The target is a PTS EIIA type-2 domain-containing protein from Candidatus Wallbacteria.

Target sequence: MPSIAQLLNPSLVALNVRAAEKNGAISFLCDLISQNNKCDPEPLYTTIMNRESLQSTAVGHGVAIPHARCDVTDFIVAAAVSEKGMDFSSIDKQPVNLVFLIISPKNETSRYLQMLSQIAALLSSEKNRQELISAKTPEEFIEIVKRNERR

Starting minibinder sequence: MTLESLSIIEKVLKLFEKGIDEFPLKSDFEFNIILNAVGEAFEESGFGDKKTFEKLKKEMRKKYKKRR

Computed backbone of the complex, before any changes:
Amino acid sequence: MPSIAQLLNPSLVALNVRAAEKNGAISFLCDLISQNNKCDPEPLYTTIMNRESLQSTAVGHGVAIPHARCDVTDFIVAAAVSEKGMDFSSIDKQPVNLVFLIISPKNETSRYLQMLSQIAALLSSEKNRQELISAKTPEEFIEIVKRNERR
Amino acid sequence: MTLESLSIIEKVLKLFEKGIDEFPLKSDFEFNIILNAVGEAFEESGFGDKKTFEKLKKEMRKKYKKRR
Repeated sequence: MPSIAQLLNPSLVALNVRAAEKNGAISFLCDLISQNNKCDPEPLYTTIMNRESLQSTAVGHGVAIPHARCDVTDFIVAAAVSEKGMDFSSIDKQPVNLVFLIISPKNETSRYLQMLSQIAALLSSEKNRQELISAKTPEEFIEIVKRNERR
Repeated sequence: MTLESLSIIEKVLKLFEKGIDEFPLKSDFEFNIILNAVGEAFEESGFGDKKTFEKLKKEMRKKYKKRR
């Protein structure tokens, strides 16, 4: 199973996102995926937003993990950083600085749970979050993920 | 609770245990992310009756606390 760092590439990492709220942030990330993967962003956006409307994925500590299961053959991960923060309607009322967007194949439940566990473990460390937020380039962001993800 | 519901709970719990044995959860933060994701997958499967889902959450929390 590919690691988080192996699923990312520089085209899927956005370091200076100016979106003010979750709709814009998720739309922006779906557009990045569309450009990188040559796919229609609308089904991705619709499915993620439908899931987000049921329960916010802004889990606290400036982190959101929007996700959906779609008709795709492989996992897709995209990431966004906002130094100023974005309104994701987090339970702790804090802005979100770090977003990991995950698209999963529908028939990959075990791998889906493992991927979410890996991302949660990475982001549970305050040190990891601060390094990721401070990354200067998408390549640096990915190297921080590679260095700190559990293998 | 039906036999089918119990079998689904056992399958999901086995996947969860395998996941946390391979990638230990060390905080409530990590656990809550996984709990929500498993709940969503369970509801999508069509076996989302309230009693079954509450039983599943309770068993997941118990296994998590044992490993804390």

Every structure and binding outcome here is a computed prediction, and none has been tested by experiment.

## Candidate 1: E22Q and F29Y

The starting design is the first incumbent, the design to beat. It cannot be placed reliably on the target, so its residues have no known partners. E22Q removes a charge from the binder's first helix, and F29Y adds a hydroxyl to a ring in its second. Predicted binding is weaker. The placement stays uncertain, so contacts cannot explain the loss.

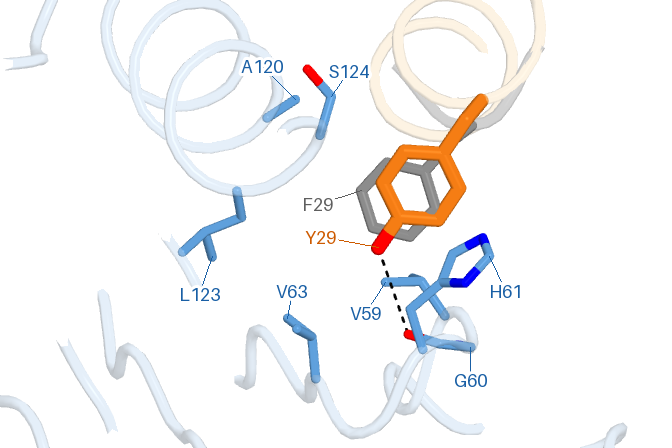
F29Y near target V59, H61 and L123, with the old side chain in gray, the new one in orange and target residues in blue. Each close-up shows one of several predicted models, with close polar atoms joined by dashes; some don't hold up in repeat predictions, and the text doesn't count them.

## Candidate 2: E22Q and E44L

E22Q now comes with E44L, which replaces an acidic loop residue with a hydrophobic one. The modelled interface deteriorates. With no dependable pose, neither edit can be singled out.

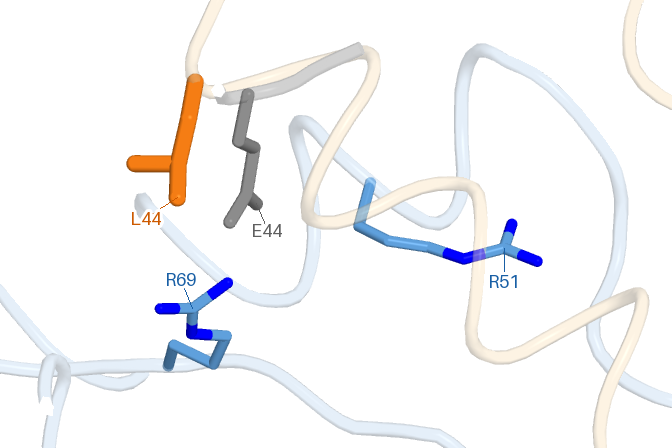
E44L with target R51 and R69.

## Candidate 3: E40D and F47G

E40D shortens an acidic side chain in the second helix, and F47G strips a ring from a loop. The predicted effect is about neutral, and the incumbent stays. This says little about either position, since the binder still has no settled place.

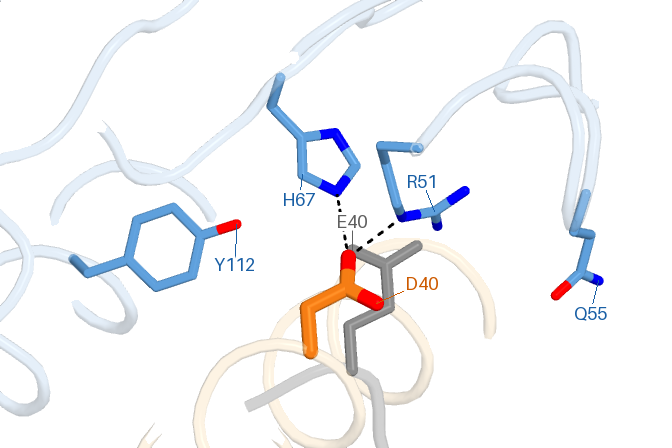
E40D with target R51, Q55, H67 and Y112.

## Candidate 4: F23R and P24F

In the loop between the first two helices, F23R trades a ring for a positive charge and P24F replaces a rigid proline with a ring. This candidate is predicted to bind worse. The loop may prefer its original residues, but no trustworthy contacts show why.

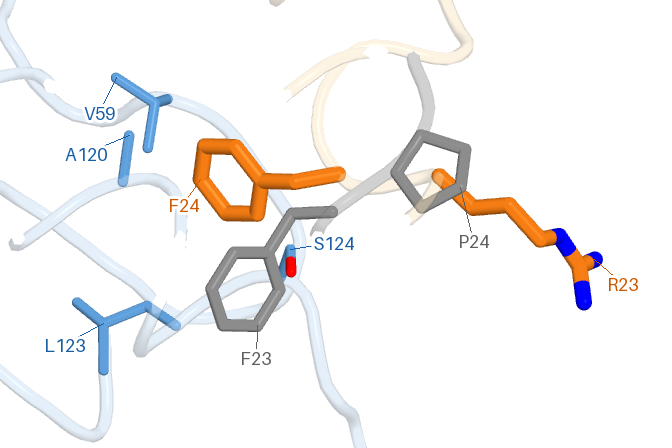
F23R and P24F near target V59, A120, L123 and S124, with the old binder laid onto the new pose.

## Candidate 5: E22A and K26R

E22A cuts a first-helix side chain down to a methyl, while K26R keeps a positive charge in the following loop. The predicted effect is negative, and the pose is unresolved. Every pair that alters E22 has lost, though that edit is never tested alone.

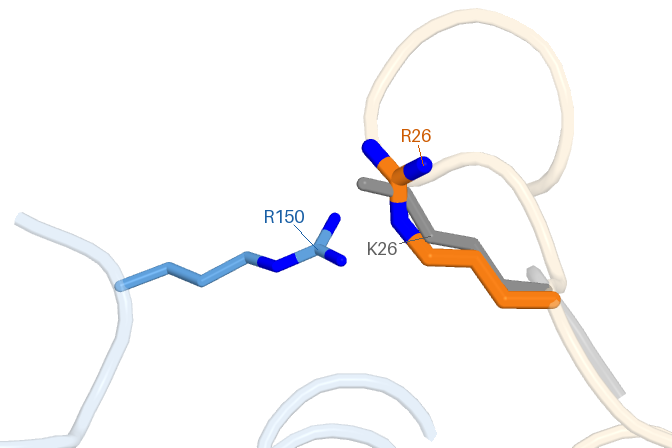
K26R with target R150.

## Candidate 6: F29I and V38F

Within the second helix, F29I removes an aromatic ring and V38F introduces one. The pair is predicted to bind more weakly. How it meets the target remains unclear.

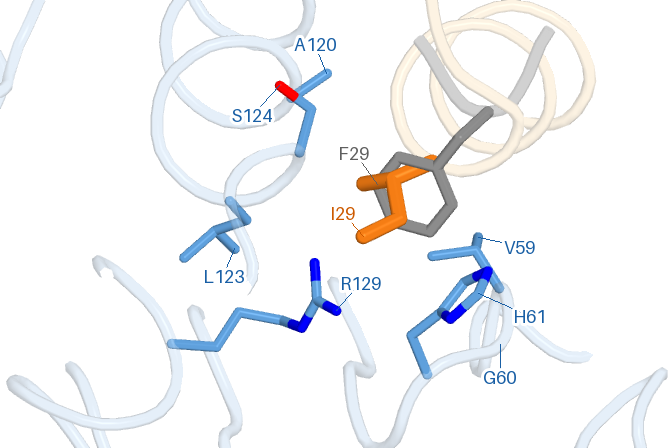
F29I with target V59, H61, A120 and L123.

## Candidate 7: L15I and F29L

L15I moves a side-chain branch in the first helix, and F29L puts a smaller hydrophobic group in the second. Again predicted binding is weaker, with no reliable pose. Tyrosine, isoleucine and leucine at binder position 29 have now all appeared in losing pairs, which hints that phenylalanine suits it.

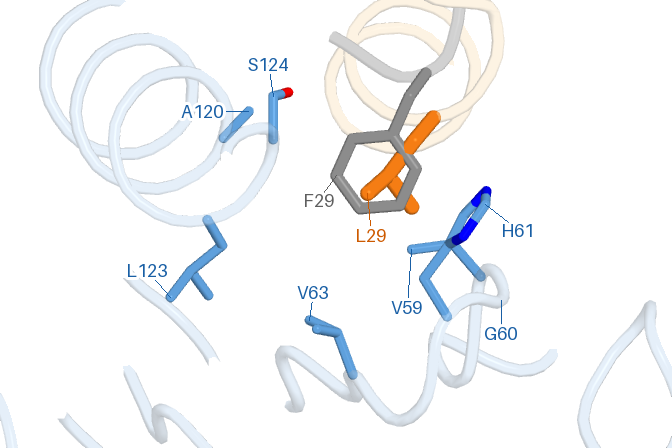
F29L with target V59, V63, A120 and L123.

## Candidate 8: E30D

This lone edit keeps a negative charge in the second helix but shortens its reach. The modelled interface deteriorates. Aspartate favors helices less than glutamate does, a possible cause that the uncertain pose cannot confirm.

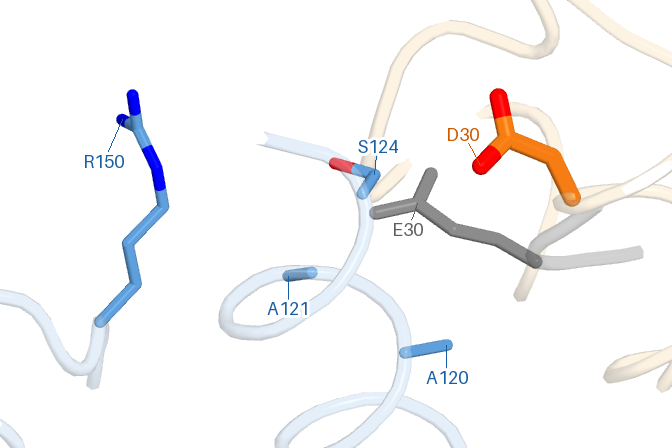
E30D with target A120, A121, S124 and R150.

## Candidate 9: E30D and E40N

E30D is joined by E40N, which makes another second-helix glutamate shorter and neutral. The candidate is predicted to bind worse. E40N neither offsets E30D nor settles the pose, and the starting design remains the incumbent.

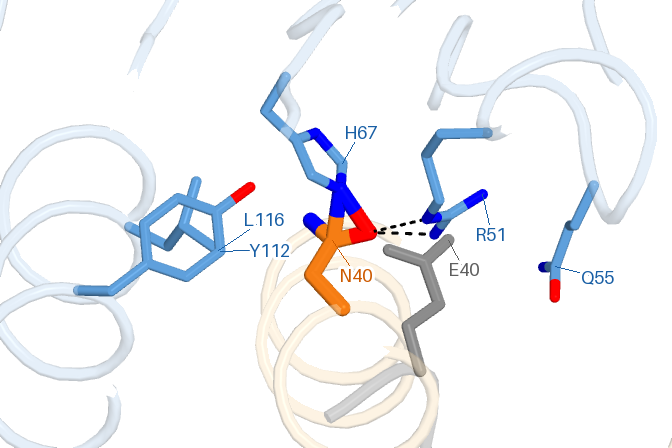
E40N with target R51, Q55, H67 and Y112.

## Candidate 10: I33V and E44L

I33V removes one carbon from a second-helix side chain, and E44L returns in the loop beyond. Neither old residue has an assignable partner. Predicted binding is far stronger, and both edits enter the new incumbent.

The binder now has a defined pose. Its V33 rests against target I65 and A120, while its L44 makes no lasting contact. Valine may fit a hydrophobic spot that isoleucine overfills. Together with the loss for E44L in candidate 2, this points toward I33V, but neither edit is isolated.

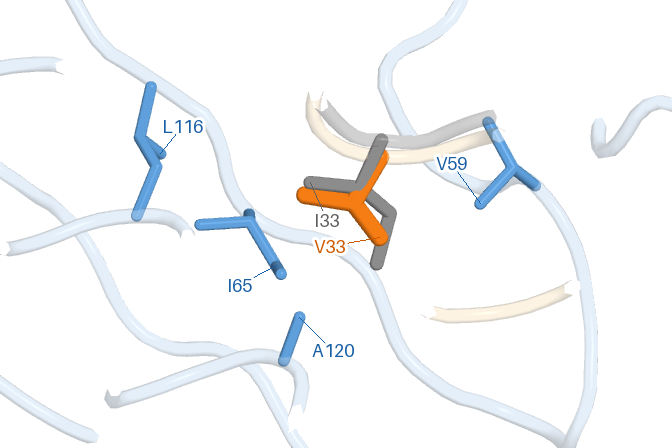
I33V with target V59, I65, L116 and A120.

## Candidate 11: P24A and V33A

P24A alters a loop residue whose backbone hydrogen-bonds to target R150. V33A trims the side chain touching target I65 and A120. The predicted effect is strongly negative, and the defined pose disappears. Alanine may be too small to fill the spot at position 33, and losing proline may loosen the loop. Either could be responsible.

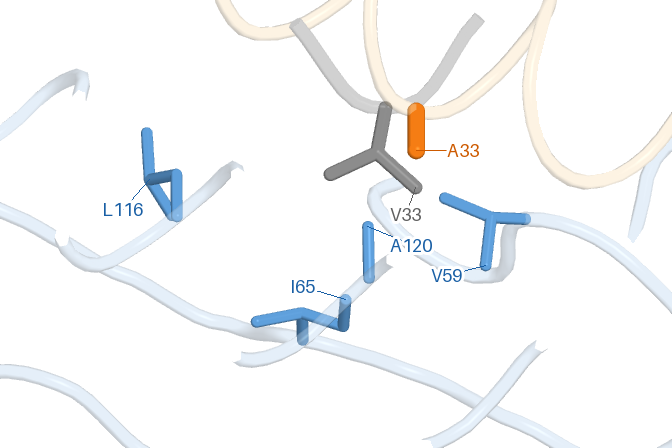
V33A with target V59, I65, L116 and A120.

## Candidate 12: F23L and E43D

F23L replaces a loop ring that lies against target S117, Q118, A121, R150 and R151. E43D shortens a loop residue that only grazes target L54. This candidate is predicted to bind much more weakly.

Binder L23 keeps target S117 but otherwise shifts to L113 and Q114, and binder D43 merely brushes target R69. Binder A37 and E40 gain contact with target H67, and E40 with A68, without rescuing the result. The likelier cause is the lost ring, whose broad face can lie along arginine side chains, although E43D may contribute.

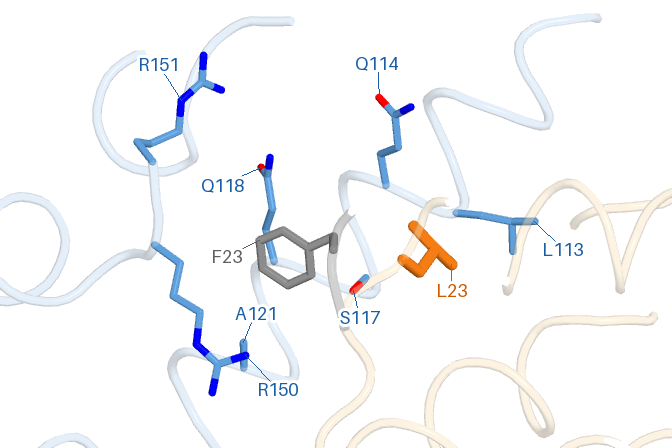
F23L with target L113, S117, A121, R150 and R151.

## Candidate 13: A41E

Binder A41, in the second helix, has no persistent partner in the incumbent. A41E gives it length and a negative charge. The modelled interface deteriorates sharply.

Locally the edit looks attractive: E41 forms a salt bridge with target R69 and both touches and hydrogen-bonds to target T109. Yet binder F23 loses target A121 and R150. Making room for glutamate probably shifts the binder, so a new salt bridge comes at the cost of packing elsewhere.

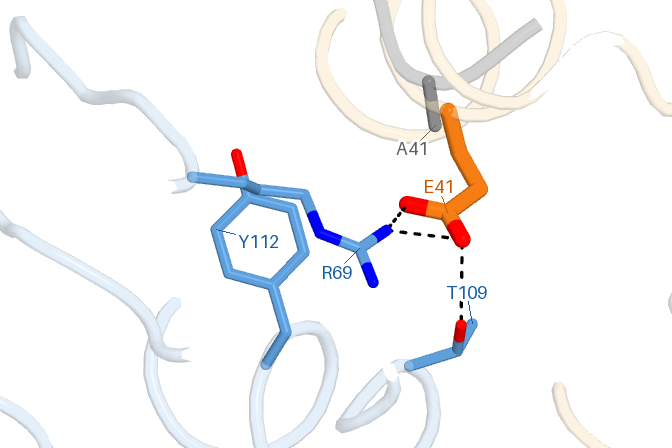
A41E with target R69, T109 and Y112.

## Candidate 14: G46Q

G46Q adds a polar side chain at a loop glycine that has no regular contact with the target. The candidate is predicted to bind more tightly and becomes the incumbent.

Q46 also makes no lasting contact. Instead, binder A37 gains target H67, while binder E40 touches target A68 and hydrogen-bonds to the backbone of R69. The effect seems indirect, perhaps because a less flexible loop seats the second helix better. The H67 and A68 contacts also appeared in candidate 12, so they alone do not guarantee a gain.

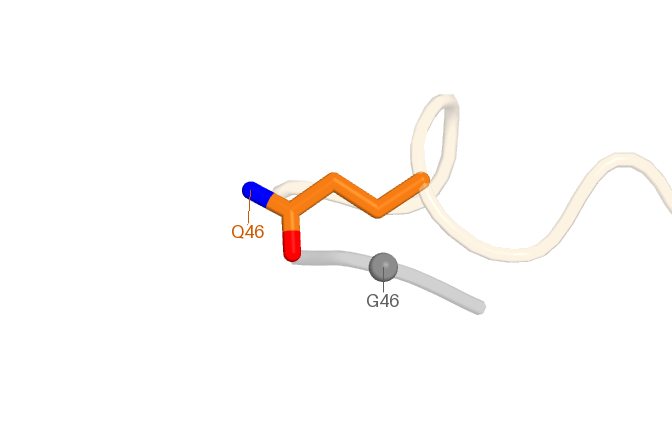
G46Q, with no target residue close enough to be drawn.

## Candidate 15: K26Q and F29Y

K26Q neutralizes a loop lysine that touches target R150 despite their like charges. F29Y alters a ring nestled among target V59, G60, H61, V63, A120, L123 and S124. Predicted binding is much weaker.

Binder Q26 still touches target R150, but binder Y29 retains only target V59, G60 and H61. Binder E40 also loses target A68 and its hydrogen bonds to R69 and Y112. The hydroxyl plausibly fits poorly in this largely hydrophobic pocket, outweighing any relief of repulsion. That agrees with candidate 1, though F29Y is never tested alone.

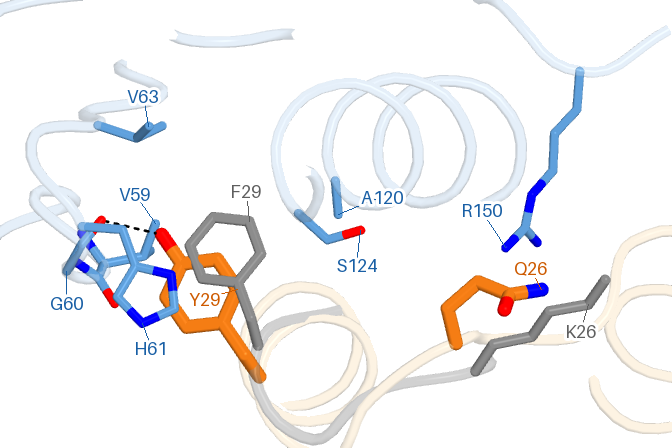
F29Y and K26Q with target V59, V63, A120, S124 and R150.

## Candidate 16: E40D

Binder E40 lies against target R51, A68 and Y112, and hydrogen-bonds to Y112 and the backbone of R69. E40D, now on its own, shortens it by one carbon. The predicted effect is negative.

D40 makes a salt bridge with target R51 and a hydrogen bond to H67, and the backbone of binder A41 picks up target R69. However, position 40 gives up target A68, R69 and Y112. Glutamate's reach appears to matter more than charge alone. The neutral result in candidate 3 came with a second edit and no settled pose, where reach may have counted for little.

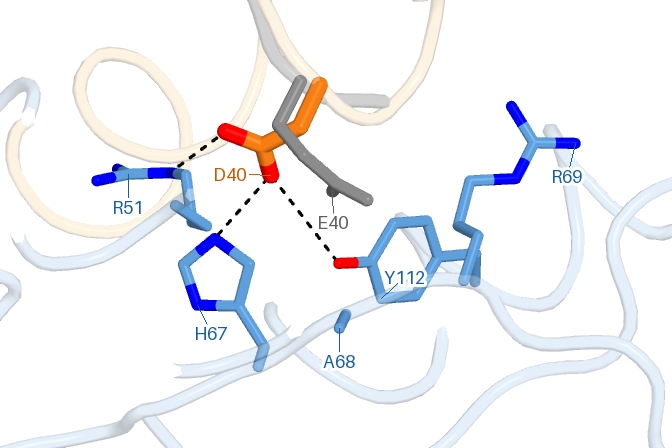
E40D with target R51, H67, A68, R69 and Y112.

## Candidate 17: A37G and A41E

A37G removes the second-helix methyl that touches target H67. A41E replaces an alanine that, in this incumbent, sits against target Y112 and L113. The pair is predicted to bind worse.

The backbone of binder G37 hydrogen-bonds to target Y112, and binder E41 again engages target R69 and T109. Binder L15 gains target T109 and binder V33 gains target V59. Against this, binder F29 loses target G60, binder N36 its hydrogen bond to target Q55, and binder E40 its packing against target Y112. As in candidate 13, glutamate seems to disturb the wider fit, and glycine may also weaken the helix.

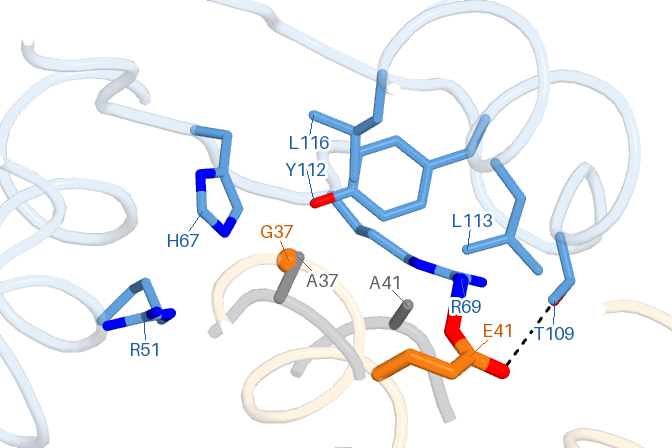
A41E and A37G with target H67, R69, T109, Y112 and L113.

## What the target asks of a binder

The best design is candidate 14, which carries I33V, E44L and G46Q. It is predicted to bind far better than the start, with a confidently modelled interface.

Final sequence: MTLESLSIIEKVLKLFEKGIDEFPLKSDFEFNVILNAVGEAFELSQFGDKKTFEKLKKEMRKKYKKRR

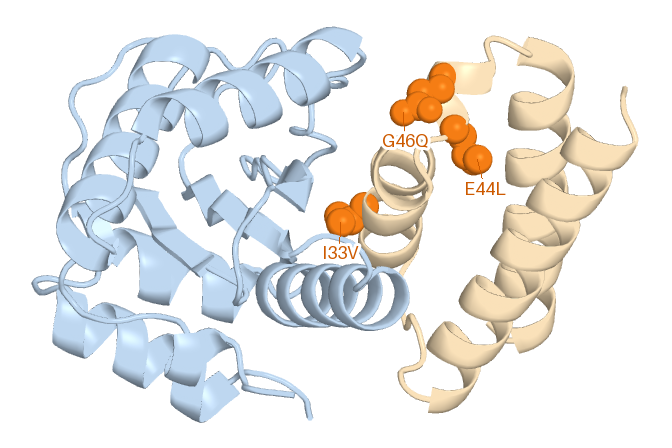
The final complex, with the target in pale blue, the binder in pale orange and side chains that differ from the start as orange spheres.

The predictions favor a binder whose second helix carries most of the interface, with hydrophobic side chains of the right size. They favor phenylalanine at binder position 29, between target V59, V63 and L123, and valine at 33, against target I65 and A120. In the preceding loop, phenylalanine at 23 covers target A121 and R150. Binder I34 and F42, never varied, extend the packing to target L116 and L113.

Among polar residues, the predictions favor long acidic side chains: binder E30 pairs with target R150, and binder E40 reaches target Y112 and the R69 backbone. Binder E43 also forms a salt bridge with target R69, and the untested binder N36 hydrogen-bonds to target R51, Q55 and S56. Binder positions 37 and 41 appear best left as alanine, and glutamine is preferred to glycine at 46, away from the contact surface.

The predictions argue against shortening the binder's glutamates at 30 and 40 or placing one at 41. On the weaker evidence of paired edits, they also argue against replacing F23, P24 or F29, or shrinking V33. Above all, they disfavor a new salt bridge that costs the binder its existing fit.